Substitutions in a minibinder against a HigA family antitoxin

The target was the HigA family addiction module antitoxin from uncultured Roseobacter sp.

Target sequence: MIALANPRHPREILSVEFIDKMKLTSKSVADSVFLAEDDIESIIAGTIDFTADLALRLSAFFGTTPDFWTALQQSYDLSLVRGNDRLQAKLGRIVPTMAIDIQRSTPY

Starting binder sequence: SMSPEERARYKREYDELAEQIAEEMRRESGVKVTAEEVAADPALLWAMAIEMGVDVLILQRAYKAYRQSLQ

Predicted starting complex, target first:
């Protein structure tokens, strides 16, 4: 999945670019995807994350790719981590498994 | 339900979006990508089109026409 340079949070995209532009309501969306209105409102408010189940229901309803919402959330979450200097420093200290000696396996 | 004429029109809209997105990605970030590559990656096309301000209703009909062209 290609990450955007300045990703918007998927809850903003859902509320602004889909729900508002299509003249829908949280209730009508929730009813259409067989969820409670509170589930849609909680995602928009940011009190819960997109679960795979919710994301697939919204993708089917809005006719996007099936992974659209989860990919947007992943892109946003990674953008926040890239700006975290303490985590970046820790990541630089992690030794990948393939950097461990693996040459013992072939006797040639 | 989409007529054959509407499907052809909306498929052209999908392909035009792919061209515009490929140009935008080259211009803004230097990413070398063809319109054909963007068209074959609908998740990329959707994400970029929304960032560029494309109306979701246009995206829905264009993407539906694209999917139908794949059988």
């Amino acid at each position: 999945m290609i990450a955007l340079a300045n990703p918007r949070h998927p809850r903003e995209i859902l509320s602004v670019e889909f729900i508002d532009k299509m003249k829908l309501t949280s209730k009508s969306v929730a009813d259409s995807v067989f969820l409670a209105e509170d589930d849609i409102e909680s995602i928009i408010a940011g009190t819960i994350d997109f679960t795979a189940d919710l994301a697939l229901r919204l993708s089917a309803f809005f006719g996007t790719t099936p992974d659209f919402w989860t990919a947007l959330q992943q892109s946003y979450d990674l953008s926040l981590v890239r700006g975290n200097d303490r985590l970046q420093a820790k990541l630089g200290r992690i030794v990948p498994t393939m950097a461990i000696d693996i040459q013992r396996s072939t006797p040639y | 339900s989409m007529s054959p004429e509407e499907r052809a029109r909306y498929k052209r809209e999908y392909d035009e979006l792919a061209e515009q997105i490929a140009e935008e990605m080259r211009r803004e970030s230097g990413v070398k990508v063809t319109a054909e590559e963007v068209a074959a990656d609908p998740a990329l096309l959707w994400a970029m089109a929304i960032e560029m301000g494309v109306d979701v209703l246009i995206l829905q009909r264009a993407y539906k026409a694209y999917r139908q062209s794949l059988q």

Every structure and binding outcome described here came from prediction, and none was measured.

Step 1 made W46→S in the starting design, the initial baseline, and was predicted to be very harmful. In the binder's third helix, W46 had rested against target F18, T64 and F68. With serine there, the binder could not be placed reliably on the target. A small polar side chain probably could not replace the broad nonpolar surface that the indole ring offered those phenylalanines.

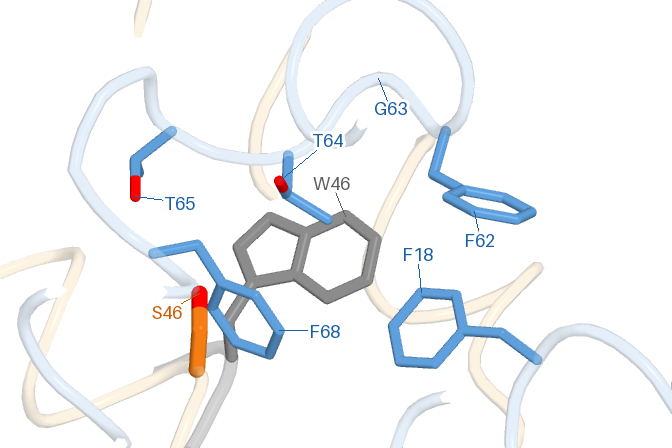
W46→S beside target F18, T64 and F68, with the old side chain in gray, the new one in orange and target residues in blue. Each close-up shows one of several predicted models, with close polar atoms joined by dashes; only those that persist from model to model count as bonds in the text.

Step 2, V56→P + Q60→I, was computed to be unfavorable. Both positions lay in the binder's fourth helix. Proline kept valine's contacts with target F18 and M22 and added E17 and K21. Isoleucine touched target M22 and F62 but could not make glutamine's hydrogen bond to the F62 backbone. That loss, or proline's poor fit in helices, may have outweighed the added contact.

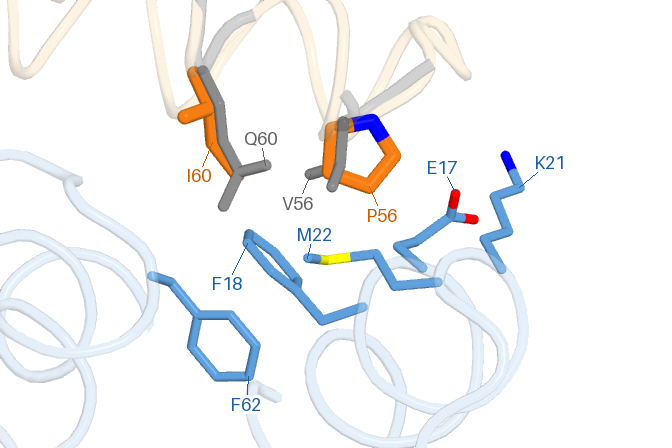
V56→P + Q60→I with target E17, F18, K21, M22 and F62.

In step 3, A43→P + Q60→V was expected to reduce affinity. Binder A43, in the third helix, had only grazed target T65 and D67, and proline sat more firmly against T65. Valine at 60, however, lost the hydrogen bond to target F62 and scarcely reached M22. Both steps that removed binder Q60 had fared worse, suggesting that its length and amide mattered, though neither isolated it.

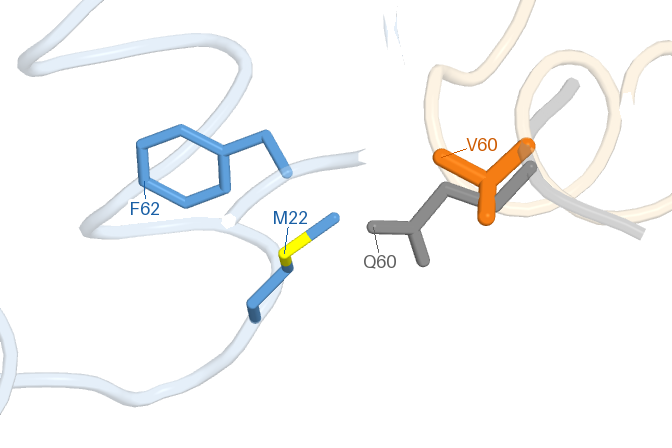
Q60→V with target M22 and F62.

Step 4 introduced P42→H + V56→W, which was predicted to be harmful. Binder P42 had lightly brushed target T65, while V56 had lain against target F18 and M22. The variant gave no dependable bound arrangement. Tryptophan may have been too bulky for the valine's place, but the histidine could also have contributed.

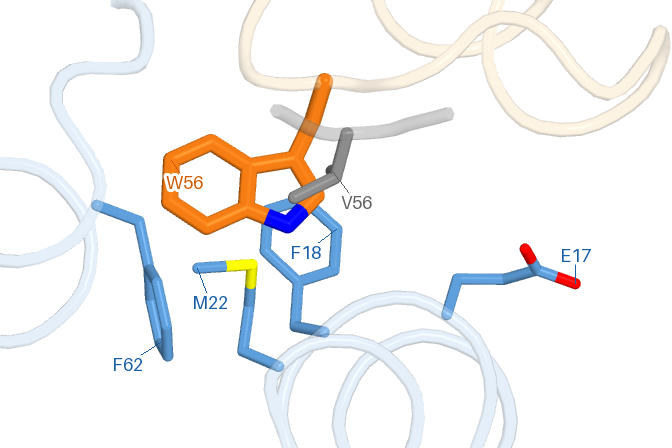
V56→W with target E17, F18, M22 and F62.

Step 5, A47→L, was expected to enhance affinity and became the baseline. From the binder's third helix, alanine had hardly reached target L4, F68 and L72. Leucine settled against target F68, A71 and L72, and binder E51 gained contact with target L4. The longer aliphatic side chain probably filled hydrophobic space that a methyl group had left open.

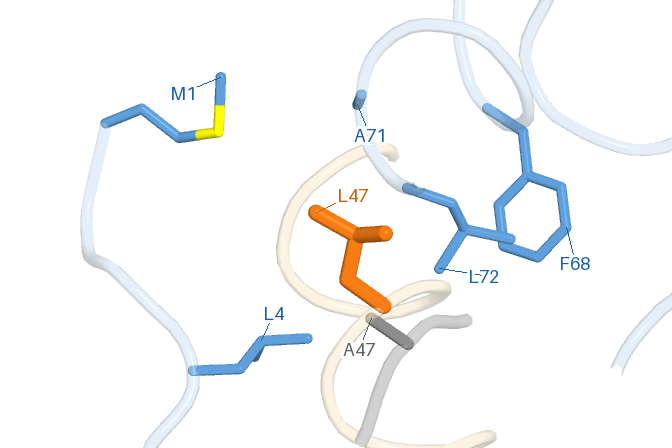
A47→L with target L4, F68, A71 and L72.

M25→W + W46→Q, in step 6, was computed to be strongly unfavorable. M25, in the binder's first helix, had touched target I2, and binder W46 had covered target F18, T64 and F68. No trustworthy placement emerged for the variant. The resemblance to step 1 pointed to the loss of the ring at 46, although the effect of tryptophan at 25 could not be separated.

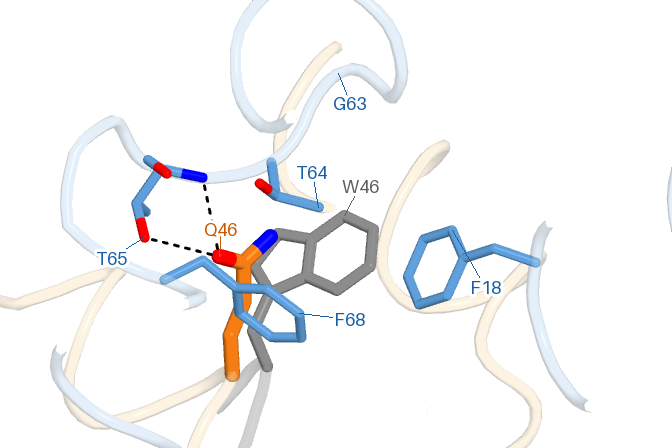
W46→Q with target F18, T64, T65 and F68.

Step 7 combined P42→R + A43→I and was predicted to be harmful. Both original binder residues had made only glancing contact. Arginine now leaned on target T65, and isoleucine reached target D67, F68 and A71. These fuller contacts did not explain the poorer result.

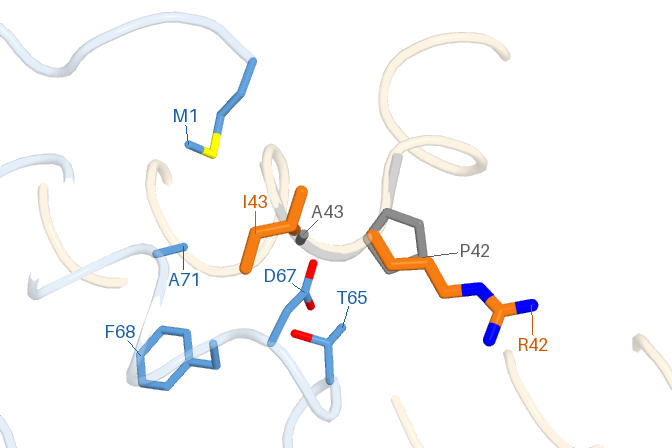
P42→R + A43→I with target T65, D67, F68 and A71.

In step 8, M25→Q + A43→G was predicted to be helpful, and both substitutions joined L47 in the baseline. Glutamine gave up methionine's contact with target I2 and found no stable partner. Glycine only skimmed target T65, but the neighboring binder P42 now rested against that threonine. Removing the side chain at 43 may have let this part of the helix sit closer, consistent with the poorer results of the pairs containing proline or isoleucine there. Neither substitution was tested alone.

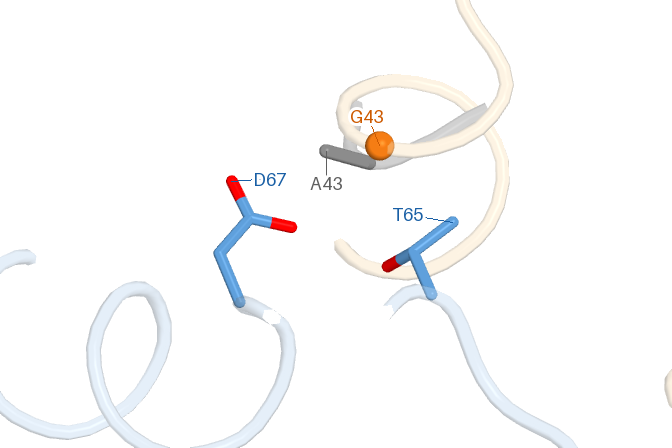
A43→G with target T65 and D67.

Step 9, D55→E + Y63→D, was expected to reduce affinity greatly. Binder loop residue 55 lost its faint contact with target K21. Y63, in the binder's fourth helix, had lain along target G63, T64 and T65. Aspartate instead hydrogen-bonded to the side chain and backbone of target T65 and touched F68, and the binder shifted. Its L47 and M48 met target L4, but its P42, W46 and L57 lost target T65, F18 and M22, respectively. The new hydrogen bonds apparently did not make up for the disrupted packing.

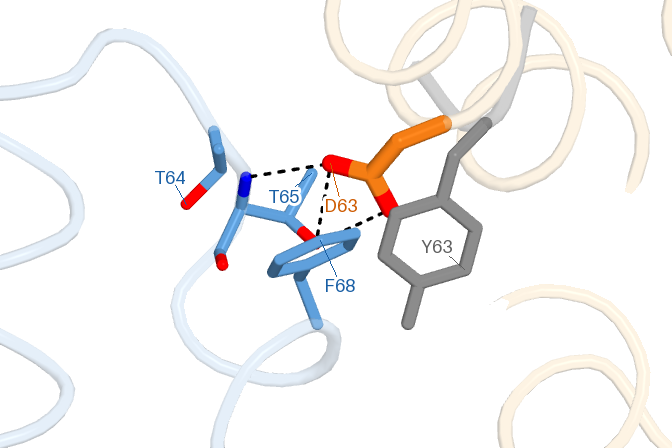
Y63→D with target T64, T65 and F68, the old binder superimposed on the new pose.

Step 10 brought in V56→A + L57→R, which was computed to be favorable and was carried forward. In the baseline, binder V56 had touched target E17, F18 and M22, whereas alanine touched only F18. Arginine preserved leucine's contact with target M22 and added a hydrogen bond to the backbone of target K21. Binder Q25 also came against target I2. Arginine's nonpolar stem and hydrogen-bonding tip plausibly suited this spot, and alanine may have made room for it, but the gain belonged to the pair.

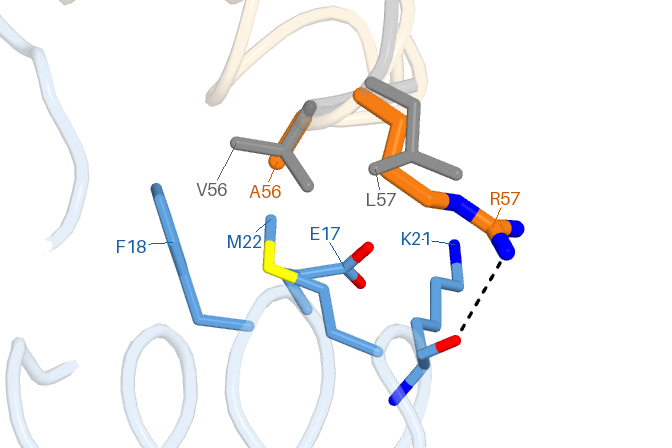
V56→A + L57→R with target E17, F18, K21 and M22.

For step 11, P42→H + W46→K was predicted to be severely harmful. Binder P42 had been seated on target T65, and W46 on target F18, T64 and F68. The new complex could not be modelled with confidence. Burying lysine's charge against aromatic rings would likely be costly, and serine, glutamine and lysine at 46 had now all accompanied large setbacks.

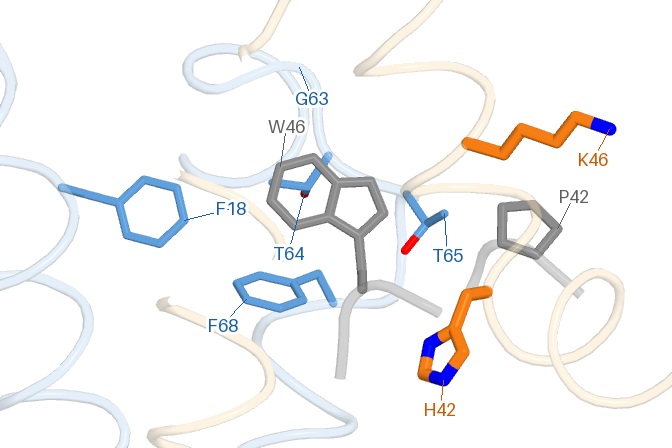
P42→H + W46→K with target F18, T64, T65 and F68, the variant superimposed on the earlier design's pose.

Step 12, A56→F + Y63→L, was computed to be highly unfavorable. Binder A56 had touched target F18, and Y63 had spanned the target loop from G63 to T65. The variant's position on the target was uncertain. Crowding at 56, loss of the flat ring at 63, or both could have been responsible.

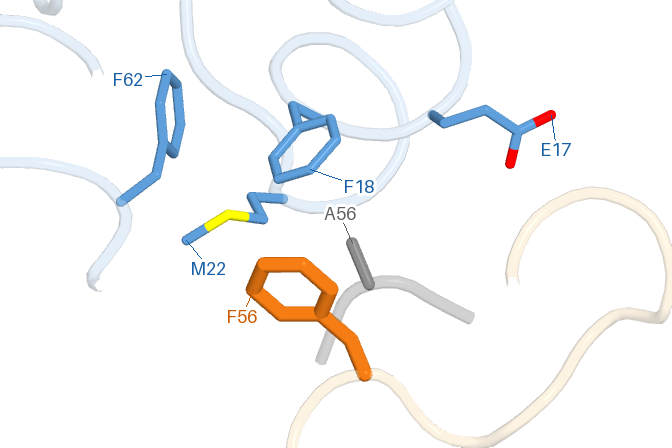
A56→F with target E17, F18, M22 and F62.

Step 13 placed Q25→Y + E28→A in the binder's first helix and was predicted to be harmless, though no improvement, so the baseline stayed. Tyrosine contacted target I2 as glutamine had. Binder E28 had lacked a lasting contact, and alanine only brushed the same isoleucine. This edge of the interface appeared tolerant of different side chains.

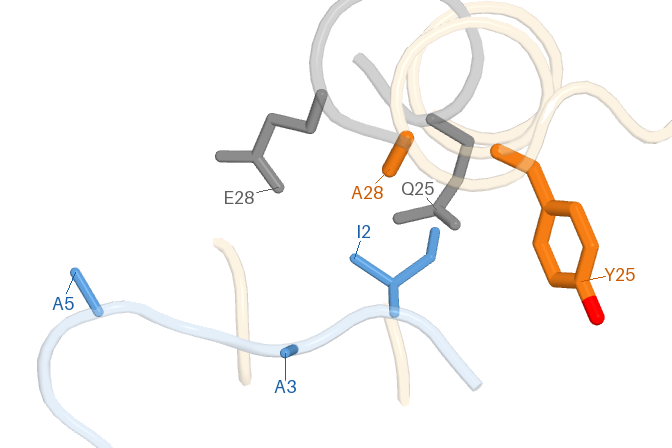
Q25→Y + E28→A with target I2, A3 and A5.

In step 14, Q68→L was expected to leave affinity about the same and was not kept. Neither side chain at this position in the binder's fourth helix engaged the target consistently, so the added hydrophobic surface presumably had nothing to bind.

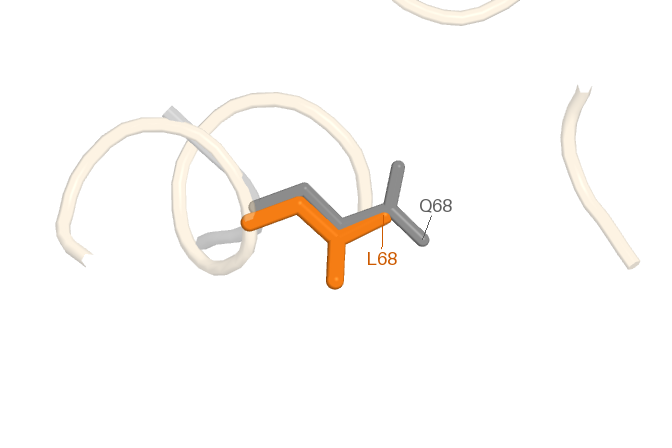
Q68→L, with no target residue near enough to be drawn.

Q25→L + L47→Q followed in step 15 and was predicted to be very harmful. Binder residue 25 exchanged its contact with target I2 for a marginal one with L4. Glutamine at 47 still reached target L72, as leucine had, and also touched L4, but the binder moved. Its I50 left target F18 and F68 and met E17, while its L44 gained target L4 and its E51 lost it. A polar amide at 47 may have unsettled the hydrophobic center, although the change at 25 could have shared the blame.

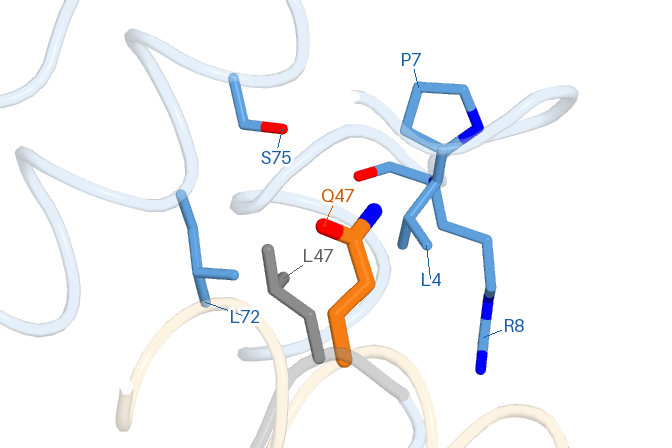
L47→Q with target L4, P7, R8 and L72, the old binder superimposed on the new pose.

Step 16, A56→L, was computed to be unfavorable. Leucine kept the contact with target F18 and added M22. Binder E51 formed a salt bridge with target R8, and binder I50 traded target I13 for E17. Meanwhile, binder R57 lost its hydrogen bond to the target K21 backbone, and binder Q25 lost target I2. This lone substitution suggested that bulk at 56 disturbed the surrounding fit, in line with the earlier pairs containing tryptophan or phenylalanine.

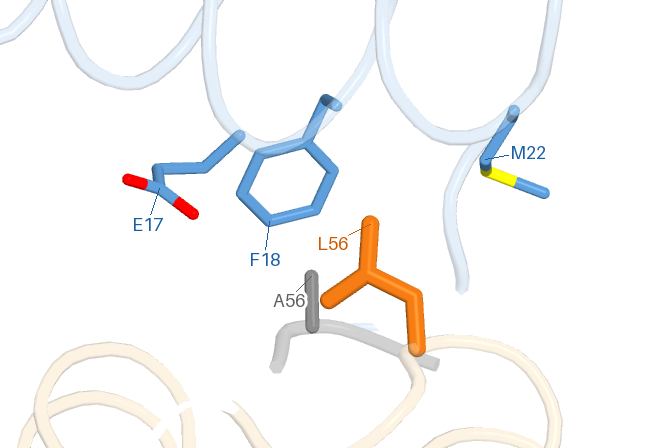
A56→L with target E17, F18 and M22.

Step 17, I50→R + Q60→R, was expected to reduce affinity sharply. I50, in the binder's third helix, had nestled among target I13, F18 and F68, while binder Q60 had touched target M22 and hydrogen-bonded to the F62 backbone. No reliable binding mode was found. A charge in the hydrophobic site at 50 was a likely cause, possibly compounded by the loss of glutamine at 60.

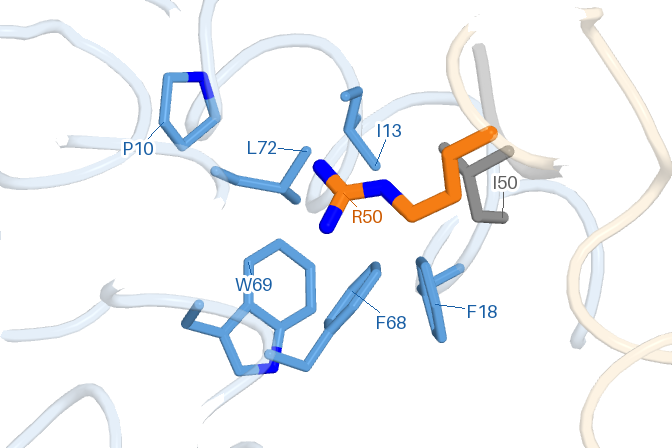
I50→R with target I13, F18, F68 and L72, the variant superimposed on the earlier design's pose.

The best design overall was the baseline set in step 10, carrying M25→Q + A43→G + A47→L + V56→A + L57→R. It was computed to be far more favorable than the start, and its interface was predicted with confidence.

Final binder sequence: SMSPEERARYKREYDELAEQIAEEQRRESGVKVTAEEVAADPGLLWLMAIEMGVDARILQRAYKAYRQSLQ

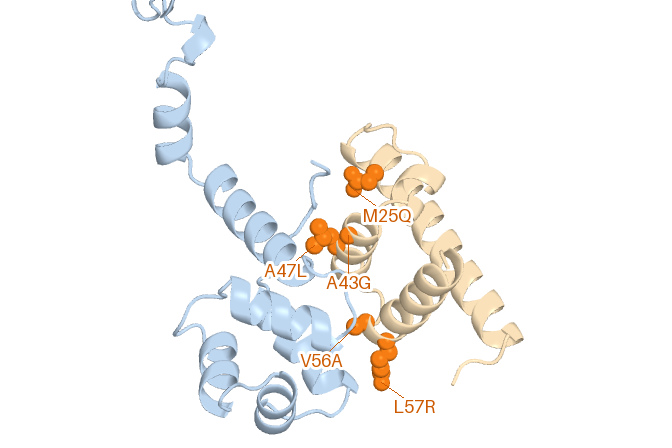
The whole final complex, with the target in pale blue, the binder in pale orange and the side chains that differ from the start as orange spheres.

Against this target, the predictions favored a hydrophobic center on the binder's third helix. It consisted of a large aromatic residue, W46, against target F18, T64 and F68, and aliphatic residues at 47 and 50, with leucine reaching target L72 and isoleucine among target I13, F18 and F68. Single substitutions supported W46 and L47 directly, while the case for I50 rested on its contacts and a paired change.

On the binder's fourth helix, the predictions favored a small residue at 56 beside target F18, long polar side chains at 57 and 60 that lay against target M22 while hydrogen-bonding to the K21 and F62 backbones, and tyrosine at 63 along the target's G63 to T65 loop. Near target T65, they favored binder P42 followed by glycine. Apart from position 56, these preferences came from paired substitutions. Binder positions 25, 28 and 68 appeared more permissive.

The predictions argued against polar or charged residues at binder positions 46, 47 and 50, against bulk at 43 and 56, and against giving up Q60 or Y63. Added contacts, even hydrogen bonds or a salt bridge, did not improve predicted binding in the variants that disturbed the hydrophobic center or lost the hydrogen bonds to the target's backbone.